Designing an antibody against a cyanobacterial DUF5340 protein

An arginine stands out on the helical site of this target, a DUF5340 domain-containing protein from Cyanobacteriota, with a phenylalanine, two lysines and several glutamines nearby. The binder is an antibody Fv. Every structure and outcome here comes from computation, and nothing has been measured.

Target: MEPLPLPSHIHYELLLQLLERQTLFAANQNPVLRDQVQQLIATLRKAFAQQKQLEATCQQTYVSFEHRWSLNSGRPEKAPDFLATQTKPNEES

Starting design: VH: QVQLQQSGAELAKPGASVNLSCKASGYTFTDSFMHWVKQRPGQGLEWIGYIFVSISLTSYNQQFKDKATLTADKSSSTAYMQLSRLTYEDSSVYYCARAFIYANDNVLTLDVWGTGTTVTVSS VL: DVLMTQIPLSLPVSLGDQASISCRSSQNLKEFDGDNDLEWYLQKPGQSPKLLIYKASTRFSGVPDRFSGSGSGTDFTLKISRVEAEDLGVYYCFQDLHLPATFGSGTKLEIK

Here is the predicted structure of the unmutated complex.
């Protein structure tokens, strides 16, 4: 059976880092927009946690999965985890 | 049984650094957020930040951005918080707490807390 | 930052009394899906905090039904229908919808 295709974790990381580090501050002077950005961040945290649960279920039930960068056929080159390397003294996680 | 075991008490001098650990067991460490919380003696709880373990994605309370550094070691299922350039104001109990999402529940809560690590900063 | 104001700061009771604790947030805690991002924690003397209530009104697993939460938006209440000795300690409300996450100032439930 072909592996279950799933979004790359870097898709969630890029979205969350952009929202938290740039978008939220850009919206700082507009309480309505700032609130909506906070809501979006909270929603994405939950969505990523749910994908991690889906992955755990695959492991427990012996269903293979793979992370994909895009919808194109084949496996693209893995995107660099550029943003993760900027945020920690220890690269392990 | 889900447990978070924190490292023992730390006695440090002003200006030093300490590294606090929080060892997770009984669940998949990489599927969760690990939060850190400060409590000064006889006072309330202050949120420091979190790390999403699988990708080391961190978020900090601005008050602690230059004080605390959150990391995680997947191979040992251990989260760490380094406190730098300690002052007397850093004397507190520090807790780790996980946030985990269950498949049929759409909420991240601090459902399991560590036992706390006391840091005392004195000359 | 969201300010979480708890009233009262100290609540002396006799065992068996009903207790009521208020938490007011400076910003709306309702999420897109209509649920409120408001949690209640109890810290007993010498212990770590423990989760009691989430989504403002849902009891966490193992929490006795004498605990109930209510409220929406900015005003929330925790009630204990019959206080027992094991319920004594400090109660905190908490939100993590608006980063940075914030706790309330705490309400100490203690014997008269």
């Amino acid at each position: 059976m072909e592996p279950l295709p799933l979004p790359s974790h870097i898709h969630y990381e890029l979205l969350l880092q952009l929202l938290e580090r740039q978008t939220l501050f850009a919206a700082n002077q507009n309480p309505v927009l700032r609130d909506q950005v906070q809501q979006l961040i909270a929603t994405l945290r939950k969505a990523f946690a749910q994908q991690k649960q889906l992955e755990a279920t695959c492991q427990q039930t012996y269903v293979s999965f793979e992370h994909r960068w895009s919808l194109n056929s084949g496996r693209p080159e893995k995107a660099p985890d550029f943003l993760a390397t900027q945020t920690k003294p220890n690269e392990e996680s | 049984q889900v447990q978070l075991q924190q490292s023992g008490a730390e006695l440090a001098k002003p200006g030093a650094s300490v590294n606090l650990s929080c060892k997770a067991s009984g669940y998949t460490f990489t599927d969760s957020f690990m939060h850190w919380v400060k409590q000064r003696p006889g006072q309330g709880l202050e949120w420091i930040g979190y790390i999403f373990v699988s990708i080391s994605l961190t978020s900090y309370n601005q008050q602690f951005k230059d004080k605390a550094t959150l990391t995680a070691d997947k191979s040992s299922s251990t989260a760490y918080m380094q406190l730098s350039r300690l002052t007397y104001e850093d004397s507190s109990v520090y807790y780790c707490a996980r946030a985990f999402i269950y498949a049929n529940d759409n909420v991240l809560t601090l459902d399991v807390w560590g036992t706390g690590t006391t840091v005392t900063v004195s000359s | 930052d969201v300010l979480m104001t708890q009233i009262p700061l100290s609540l002396p009771v006799s065992l068996g009394d009903q207790a009521s604790i208020s938490c007011r947030s400076s910003q709306n805690l309702k999420e897109f899906d209509g649920d409120n991002d408001l949690e209640w924690y109890l810290q007993k003397p010498g212990q770590s905090p423990k989760l009691l209530i989430y989504k403002a009104s849902t009891r966490f697993s193992g929490v006795p039904d004498r605990f109930s939460g209510s409220g929406s938006g900015t005003d929330f209440t925790l009630k204990i229908s019959r206080v027992e000795a094991e319920d004594l300690g400090v109660y905190y409300c908490f939100q993590d919808l608006h980063l940075p996450a914030t706790f309330g100032s705490g309400t100490k439930l203690e014997i008269k």

The prefixes H: and L: mark the binder's heavy and light chains, each numbered sequentially, and unprefixed residues belong to the target. The arginine is R45. Each step modifies the baseline, the best design so far.

Step 1 substitutes S to D at position H:54, where the serine rests against K52. The substitution is expected to strengthen the complex. The aspartate keeps that contact and adds a salt bridge to K52 and a hydrogen bond to H9. A negative charge beside the lysine probably explains the gain, and H:D54 enters the baseline.

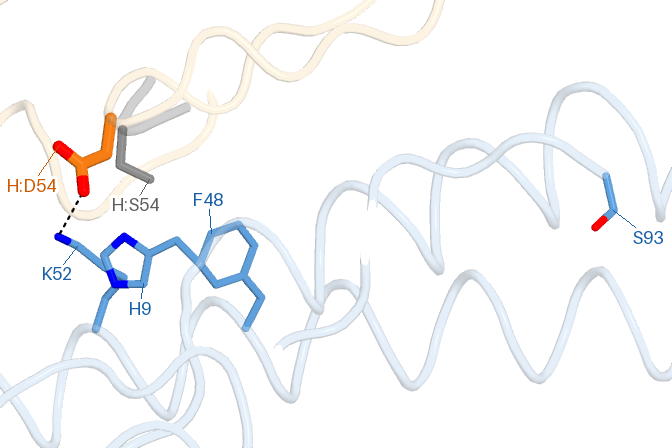
S to D at H:54 near H9, F48 and K52, with the old side chain gray, the new one orange and target residues blue. Only one of the repeated predictions is pictured each time, with dashes for its possible hydrogen bonds; the description keeps to bonds found in a majority of the models.

Step 2 combines L to K at H:57 with Y to N at H:102. The leucine lies against E13, L16 and Q17, while the tyrosine grazes Q50. This variant is the weaker predicted binder. The lysine forms a salt bridge with E20 but leaves E13, the asparagine finds no steady partner, and contacts elsewhere with Q50, K52 and Q53 disappear. The new charge pair apparently cannot repay these losses.

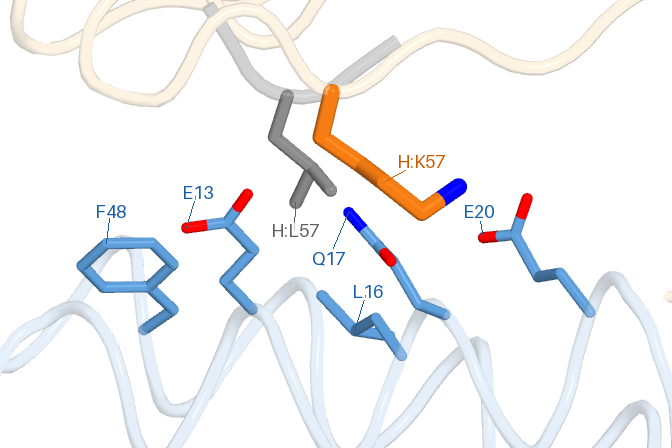
L to K at H:57 beside E13, L16, Q17 and E20.

Step 3 tries L to R at H:57, on the same patch, with A to N at H:103, whose backbone hydrogen-bonds to Q50. Once both are introduced, predicted binding becomes much weaker. No reliable placement on the target emerges, so contacts cannot show which substitution is responsible.

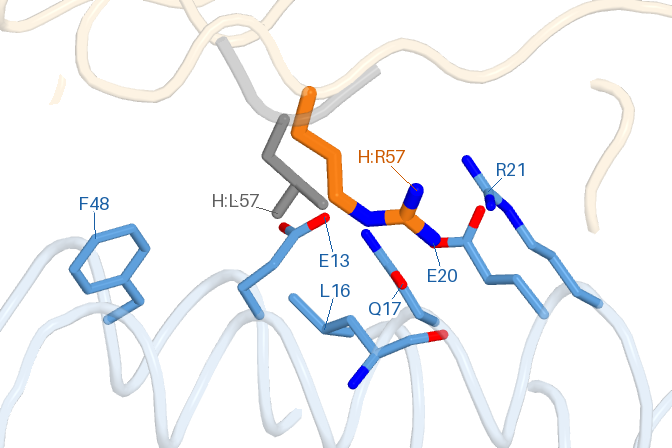
L to R at H:57 beside E13, L16, Q17, E20 and R21.

Step 4 pairs T to V at H:30, which brushes K52, with S to I at H:59, which hydrogen-bonds to E20. The modelled interaction is severely undermined, and the binding geometry becomes uncertain. Isoleucine cannot replace the serine's hydroxyl beside the glutamate, a plausible cause, although the valine may contribute.

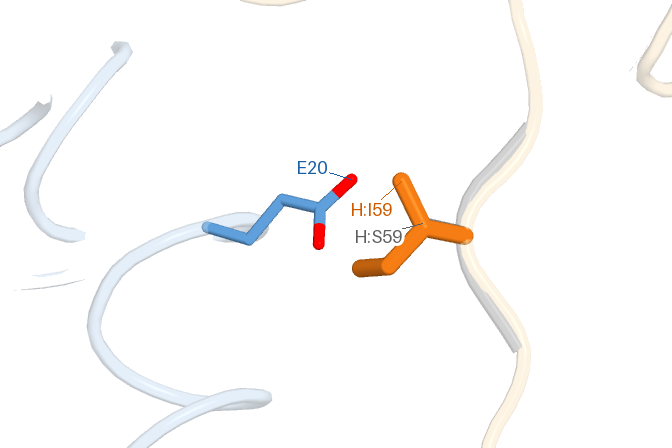
S to I at H:59 near E20, overlaid on the baseline pose.

Step 5 concerns F to V at H:52 and F to Y at L:32. The first phenylalanine packs against F48 and K52, and the second meets Q39 through packing and a backbone hydrogen bond. The pair greatly hurts predicted binding, leaving no trustworthy complex. Valine may be too short to cover F48, but its effect cannot be separated from the tyrosine's.

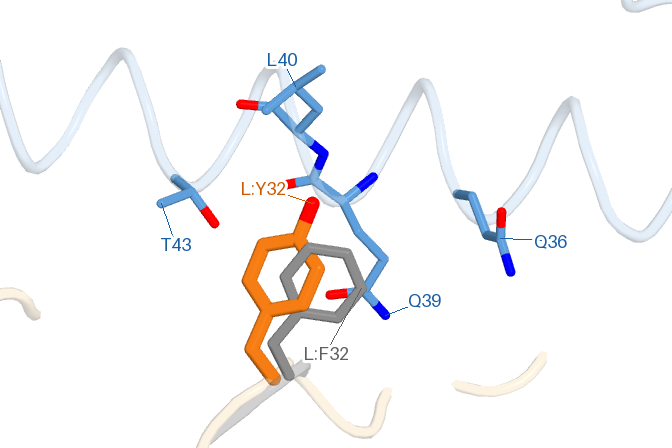
F to Y at L:32 near Q36, Q39, L40 and T43, overlaid on the baseline pose.

Step 6 makes one substitution, N to D at H:106, which only skims K46 and Q50 in this baseline. The variant falls far short of the baseline in prediction and has no dependable pose. Such light contacts do not explain so large an effect. Aspartate has nearly the same shape, so its charge or its inability to donate a side-chain hydrogen bond may matter.

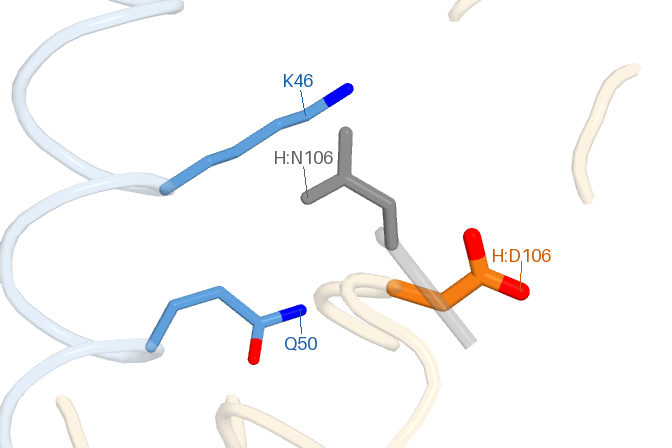
N to D at H:106 near K46 and Q50, overlaid on the baseline pose.

Step 7 joins N to D at H:106 with F to L at H:100 and F to N at L:32. These phenylalanines lie against Q53 and Q39, respectively. The set is expected to weaken the complex greatly, and again no convincing arrangement appears. The aspartate did as much alone, so little is learned about either ring.

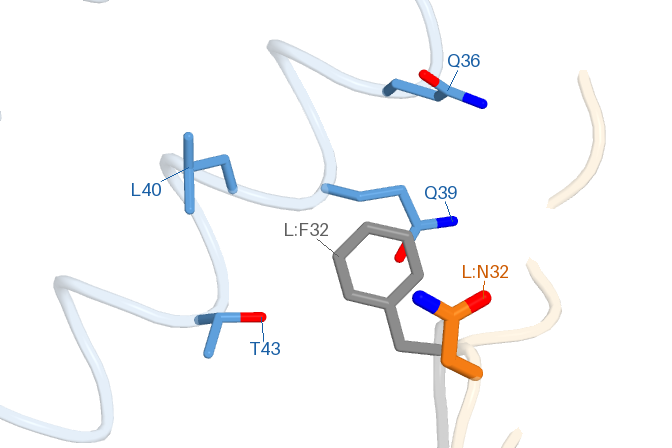
F to N at L:32 near Q36, Q39, L40 and T43, overlaid on the baseline pose.

Step 8 introduces T to D at H:30, at the fringe of K52, and F to Y at H:33, which packs against R45. The resulting variant is the stronger predicted binder. The tyrosine keeps the packing and hydrogen-bonds to the R45 backbone, while the aspartate remains marginal and H:A103 loses its bond to Q50. The added hydroxyl is the likelier cause, though it is not tested alone. Both substitutions are carried forward.

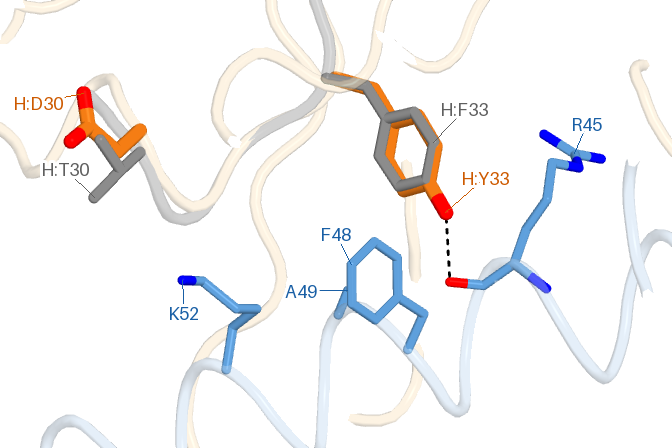
F to Y at H:33 and T to D at H:30, with R45, F48, A49 and K52.

Step 9 substitutes A to P at H:103, now in faint contact with Q50 and Q53. With proline in place, predicted binding is about as tight as before. The contacts remain faint, suggesting that the loop tolerates a rigid residue without profiting from it here. The baseline stays.

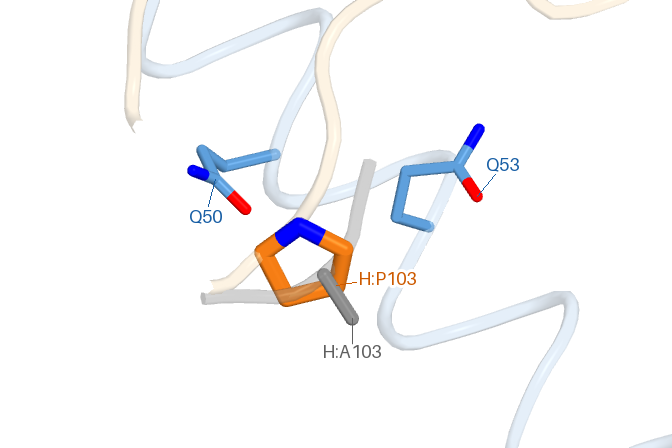
A to P at H:103 beside Q50 and Q53.

Step 10 repeats A to P at H:103 alongside F to M at H:52, which covers F48 and K52, and H to Y at L:98, which touches Q38. The modelled interaction is reinforced. The methionine packs against L16 and F48, and the tyrosine spans D35, Q38 and Q39, hydrogen-bonding to Q39. The proline meets Q53 and bonds to Q50 through its backbone, while H:Y33 gains packing on F48 and A49 and a bond to the A49 backbone.

Proline alone was neutral, so the flexible methionine, the larger ring or the combination probably supplies the gain. All three join the baseline.

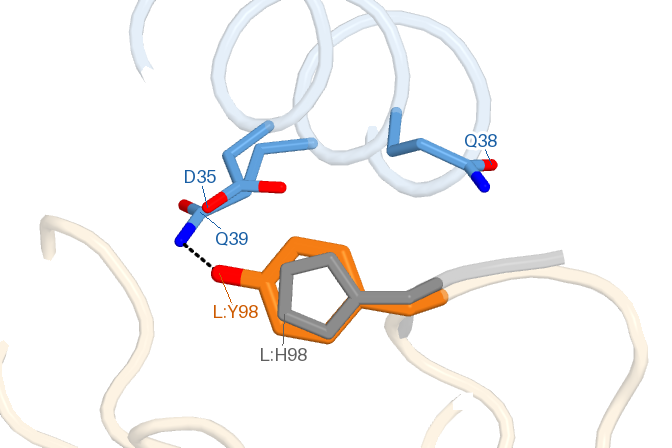
H to Y at L:98 beside D35, Q38 and Q39.

Step 11 returns to N to D at H:106, where the asparagine now bonds to Q50 and makes a backbone hydrogen bond with K46. The substitution badly hurts predicted binding. The aspartate keeps only a slight touch on both, H:Y33 leaves A49, and H:F100 leaves Q53. No salt bridge forms despite the nearby lysine, so the neutral amide seems better suited to holding this loop in place.

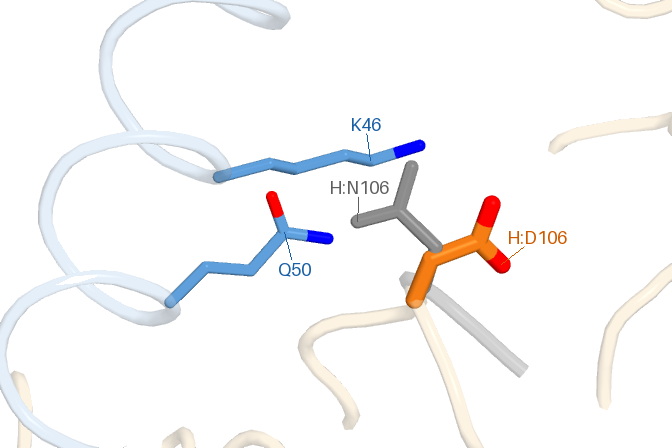
N to D at H:106 beside K46 and Q50.

Step 12 combines Y to L at H:50, which packs against R45, with L to G at L:99, whose backbone bonds to Q38. In prediction, the variant roughly matches the baseline, which is retained. Both contacts survive, the second needing no side chain. H:M52 and H:S59 gain contacts with R45, perhaps offsetting the loss of packing on Q53 and of backbone bonds with R45 and K46.

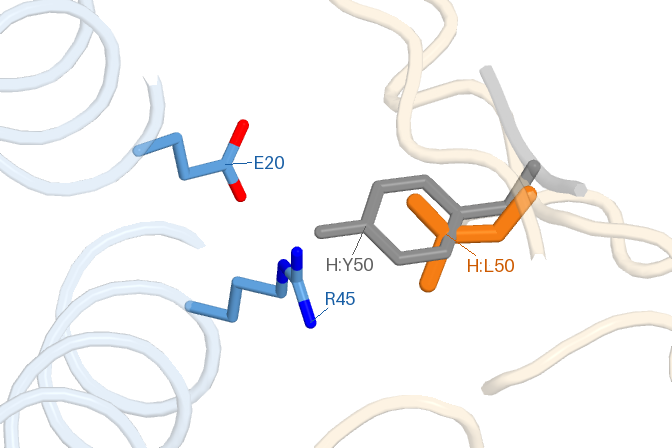
Y to L at H:50 near E20 and R45.

Step 13 makes D to N at H:31, N to D at H:106 and F to N at L:32. The old residues provide a salt bridge to K52, bonds to K46 and Q50, and a backbone bond to Q39, respectively. The set is expected to weaken the complex. The salt bridge becomes a hydrogen bond, H:D106 keeps only its K46 bond, L:N32 hardly reaches Q39, and other contacts with Q50 and Q53 vanish. These losses plausibly account for the decline, but not for its being milder than with H:D106 alone.

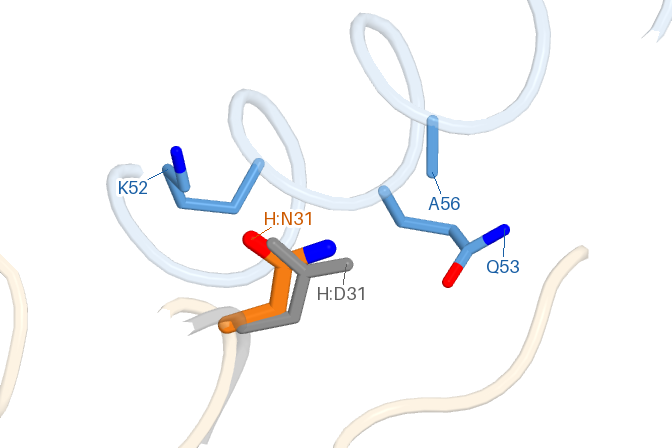
D to N at H:31 beside K52, Q53 and A56.

Step 14 pairs I to V at H:55, which rests on E13 and F48, with L to P at L:97, which rests on Q39. This variant is a much weaker predicted binder, with no credible pose. Valine may cover F48 less well, or proline may distort a loop whose neighboring backbone bonds to Q38 and R45.

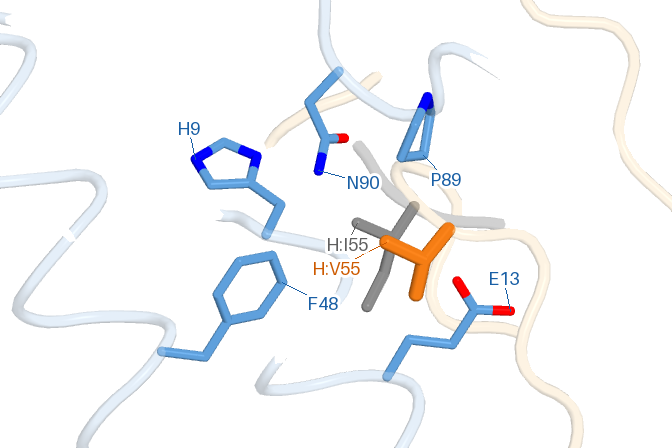
I to V at H:55 near H9, E13 and F48.

Step 15 introduces S to Y at H:59, the partner of E20, and I to E at H:101, which lies across K46, A49 and Q50. With both present, predicted binding becomes far weaker and the placement is unresolved. Tyrosine may be too bulky for the serine's place, and a carboxylate against the small nonpolar A49 could be costly.

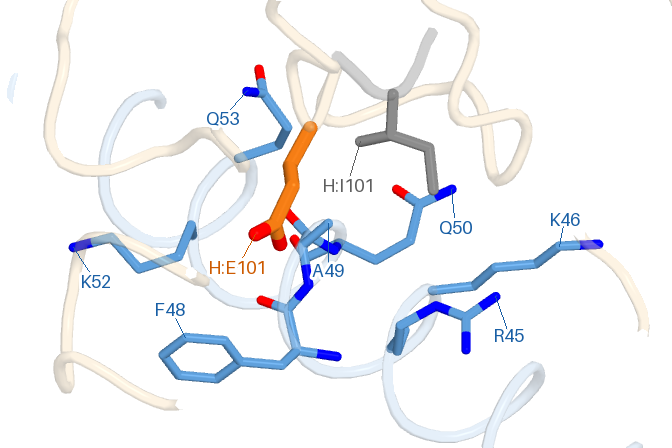
I to E at H:101 near K46, A49 and Q50, overlaid on the baseline pose.

Step 16 combines L to D at H:57, which contacts L16 and Q17, with L to V at H:108, which contacts R45 and K46. The modelled interaction is heavily undermined, and no reliable complex results. Aspartate would put a negative charge near E13 and E20, while valine would shorten a packing side chain. Either could be responsible.

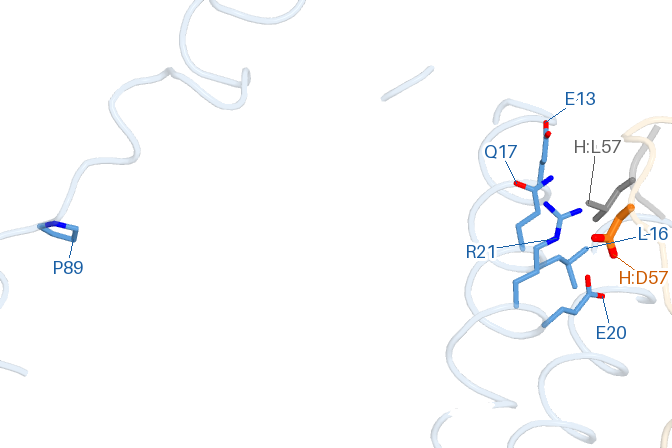
L to D at H:57 near E13, L16, Q17 and E20.

Step 17 considers L to M at H:57 alone, again over L16 and Q17. It makes little difference to predicted binding, and leucine stays. Methionine preserves both contacts and reaches E20. This position appears to suit a nonpolar chain, since every charged replacement fared worse, though always in company with another substitution.

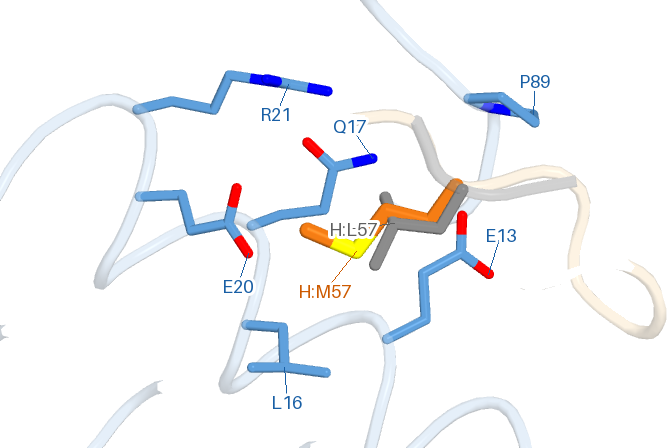
L to M at H:57 beside L16, Q17 and E20.

Step 18 pairs L to M at H:108, which packs against R45 and K46, with Y to L at L:98, which spans D35, Q38 and Q39. The variant falls far below the baseline in prediction. Methionine retains only K46 and leucine only Q38, while H:Y33 loses A49 and H:P103 loses its bond to Q50. Thinner coverage at both places probably loosens the wider interface.

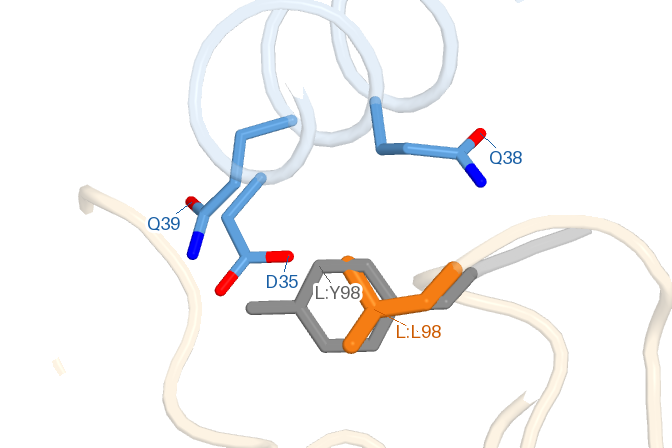
Y to L at L:98 beside D35, Q38 and Q39.

The best design is the baseline from step 10, carrying H:D30, H:Y33, H:M52, H:D54, H:P103 and L:Y98. It is predicted to bind far better than the start, with a confidently modelled interface.

Final design: VH: QVQLQQSGAELAKPGASVNLSCKASGYTFDDSYMHWVKQRPGQGLEWIGYIMVDISLTSYNQQFKDKATLTADKSSSTAYMQLSRLTYEDSSVYYCARAFIYPNDNVLTLDVWGTGTTVTVSS VL: DVLMTQIPLSLPVSLGDQASISCRSSQNLKEFDGDNDLEWYLQKPGQSPKLLIYKASTRFSGVPDRFSGSGSGTDFTLKISRVEAEDLGVYYCFQDLYLPATFGSGTKLEIK

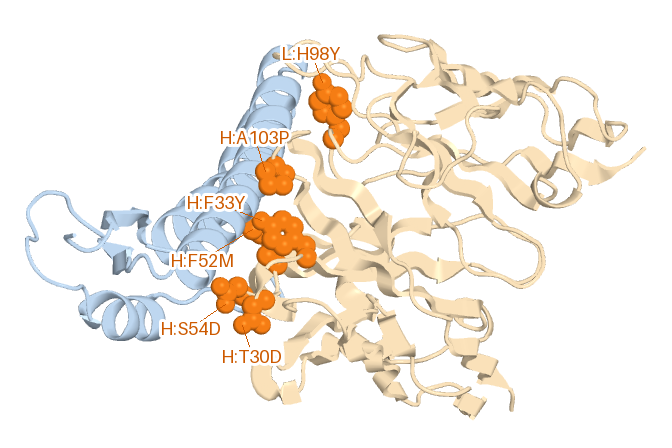
The final complex, with the target pale blue, the binder pale orange and side chains that differ from the start as orange spheres.

For this target, the predictions favor close packing around R45, K46, F48 and A49, supplied by tyrosine at H:33 and nonpolar side chains at H:52, H:55, H:101 and H:108. Leucine or methionine at H:57 covers L16. Around this core they favor aspartates at H:31 and H:54 facing K52, glutamate at L:31 facing K46, serine at H:59 for E20, asparagine at H:106 for Q50, and tyrosine at L:98 across D35, Q38 and Q39. Positions H:50, H:103 and L:99 appear more forgiving.

The clearest thing to avoid is aspartate at H:106. With less certainty, because the substitutions came in groups, the predictions also disfavor charge at H:57 or H:101, bulk at H:59, proline at L:97 and shorter side chains over F48.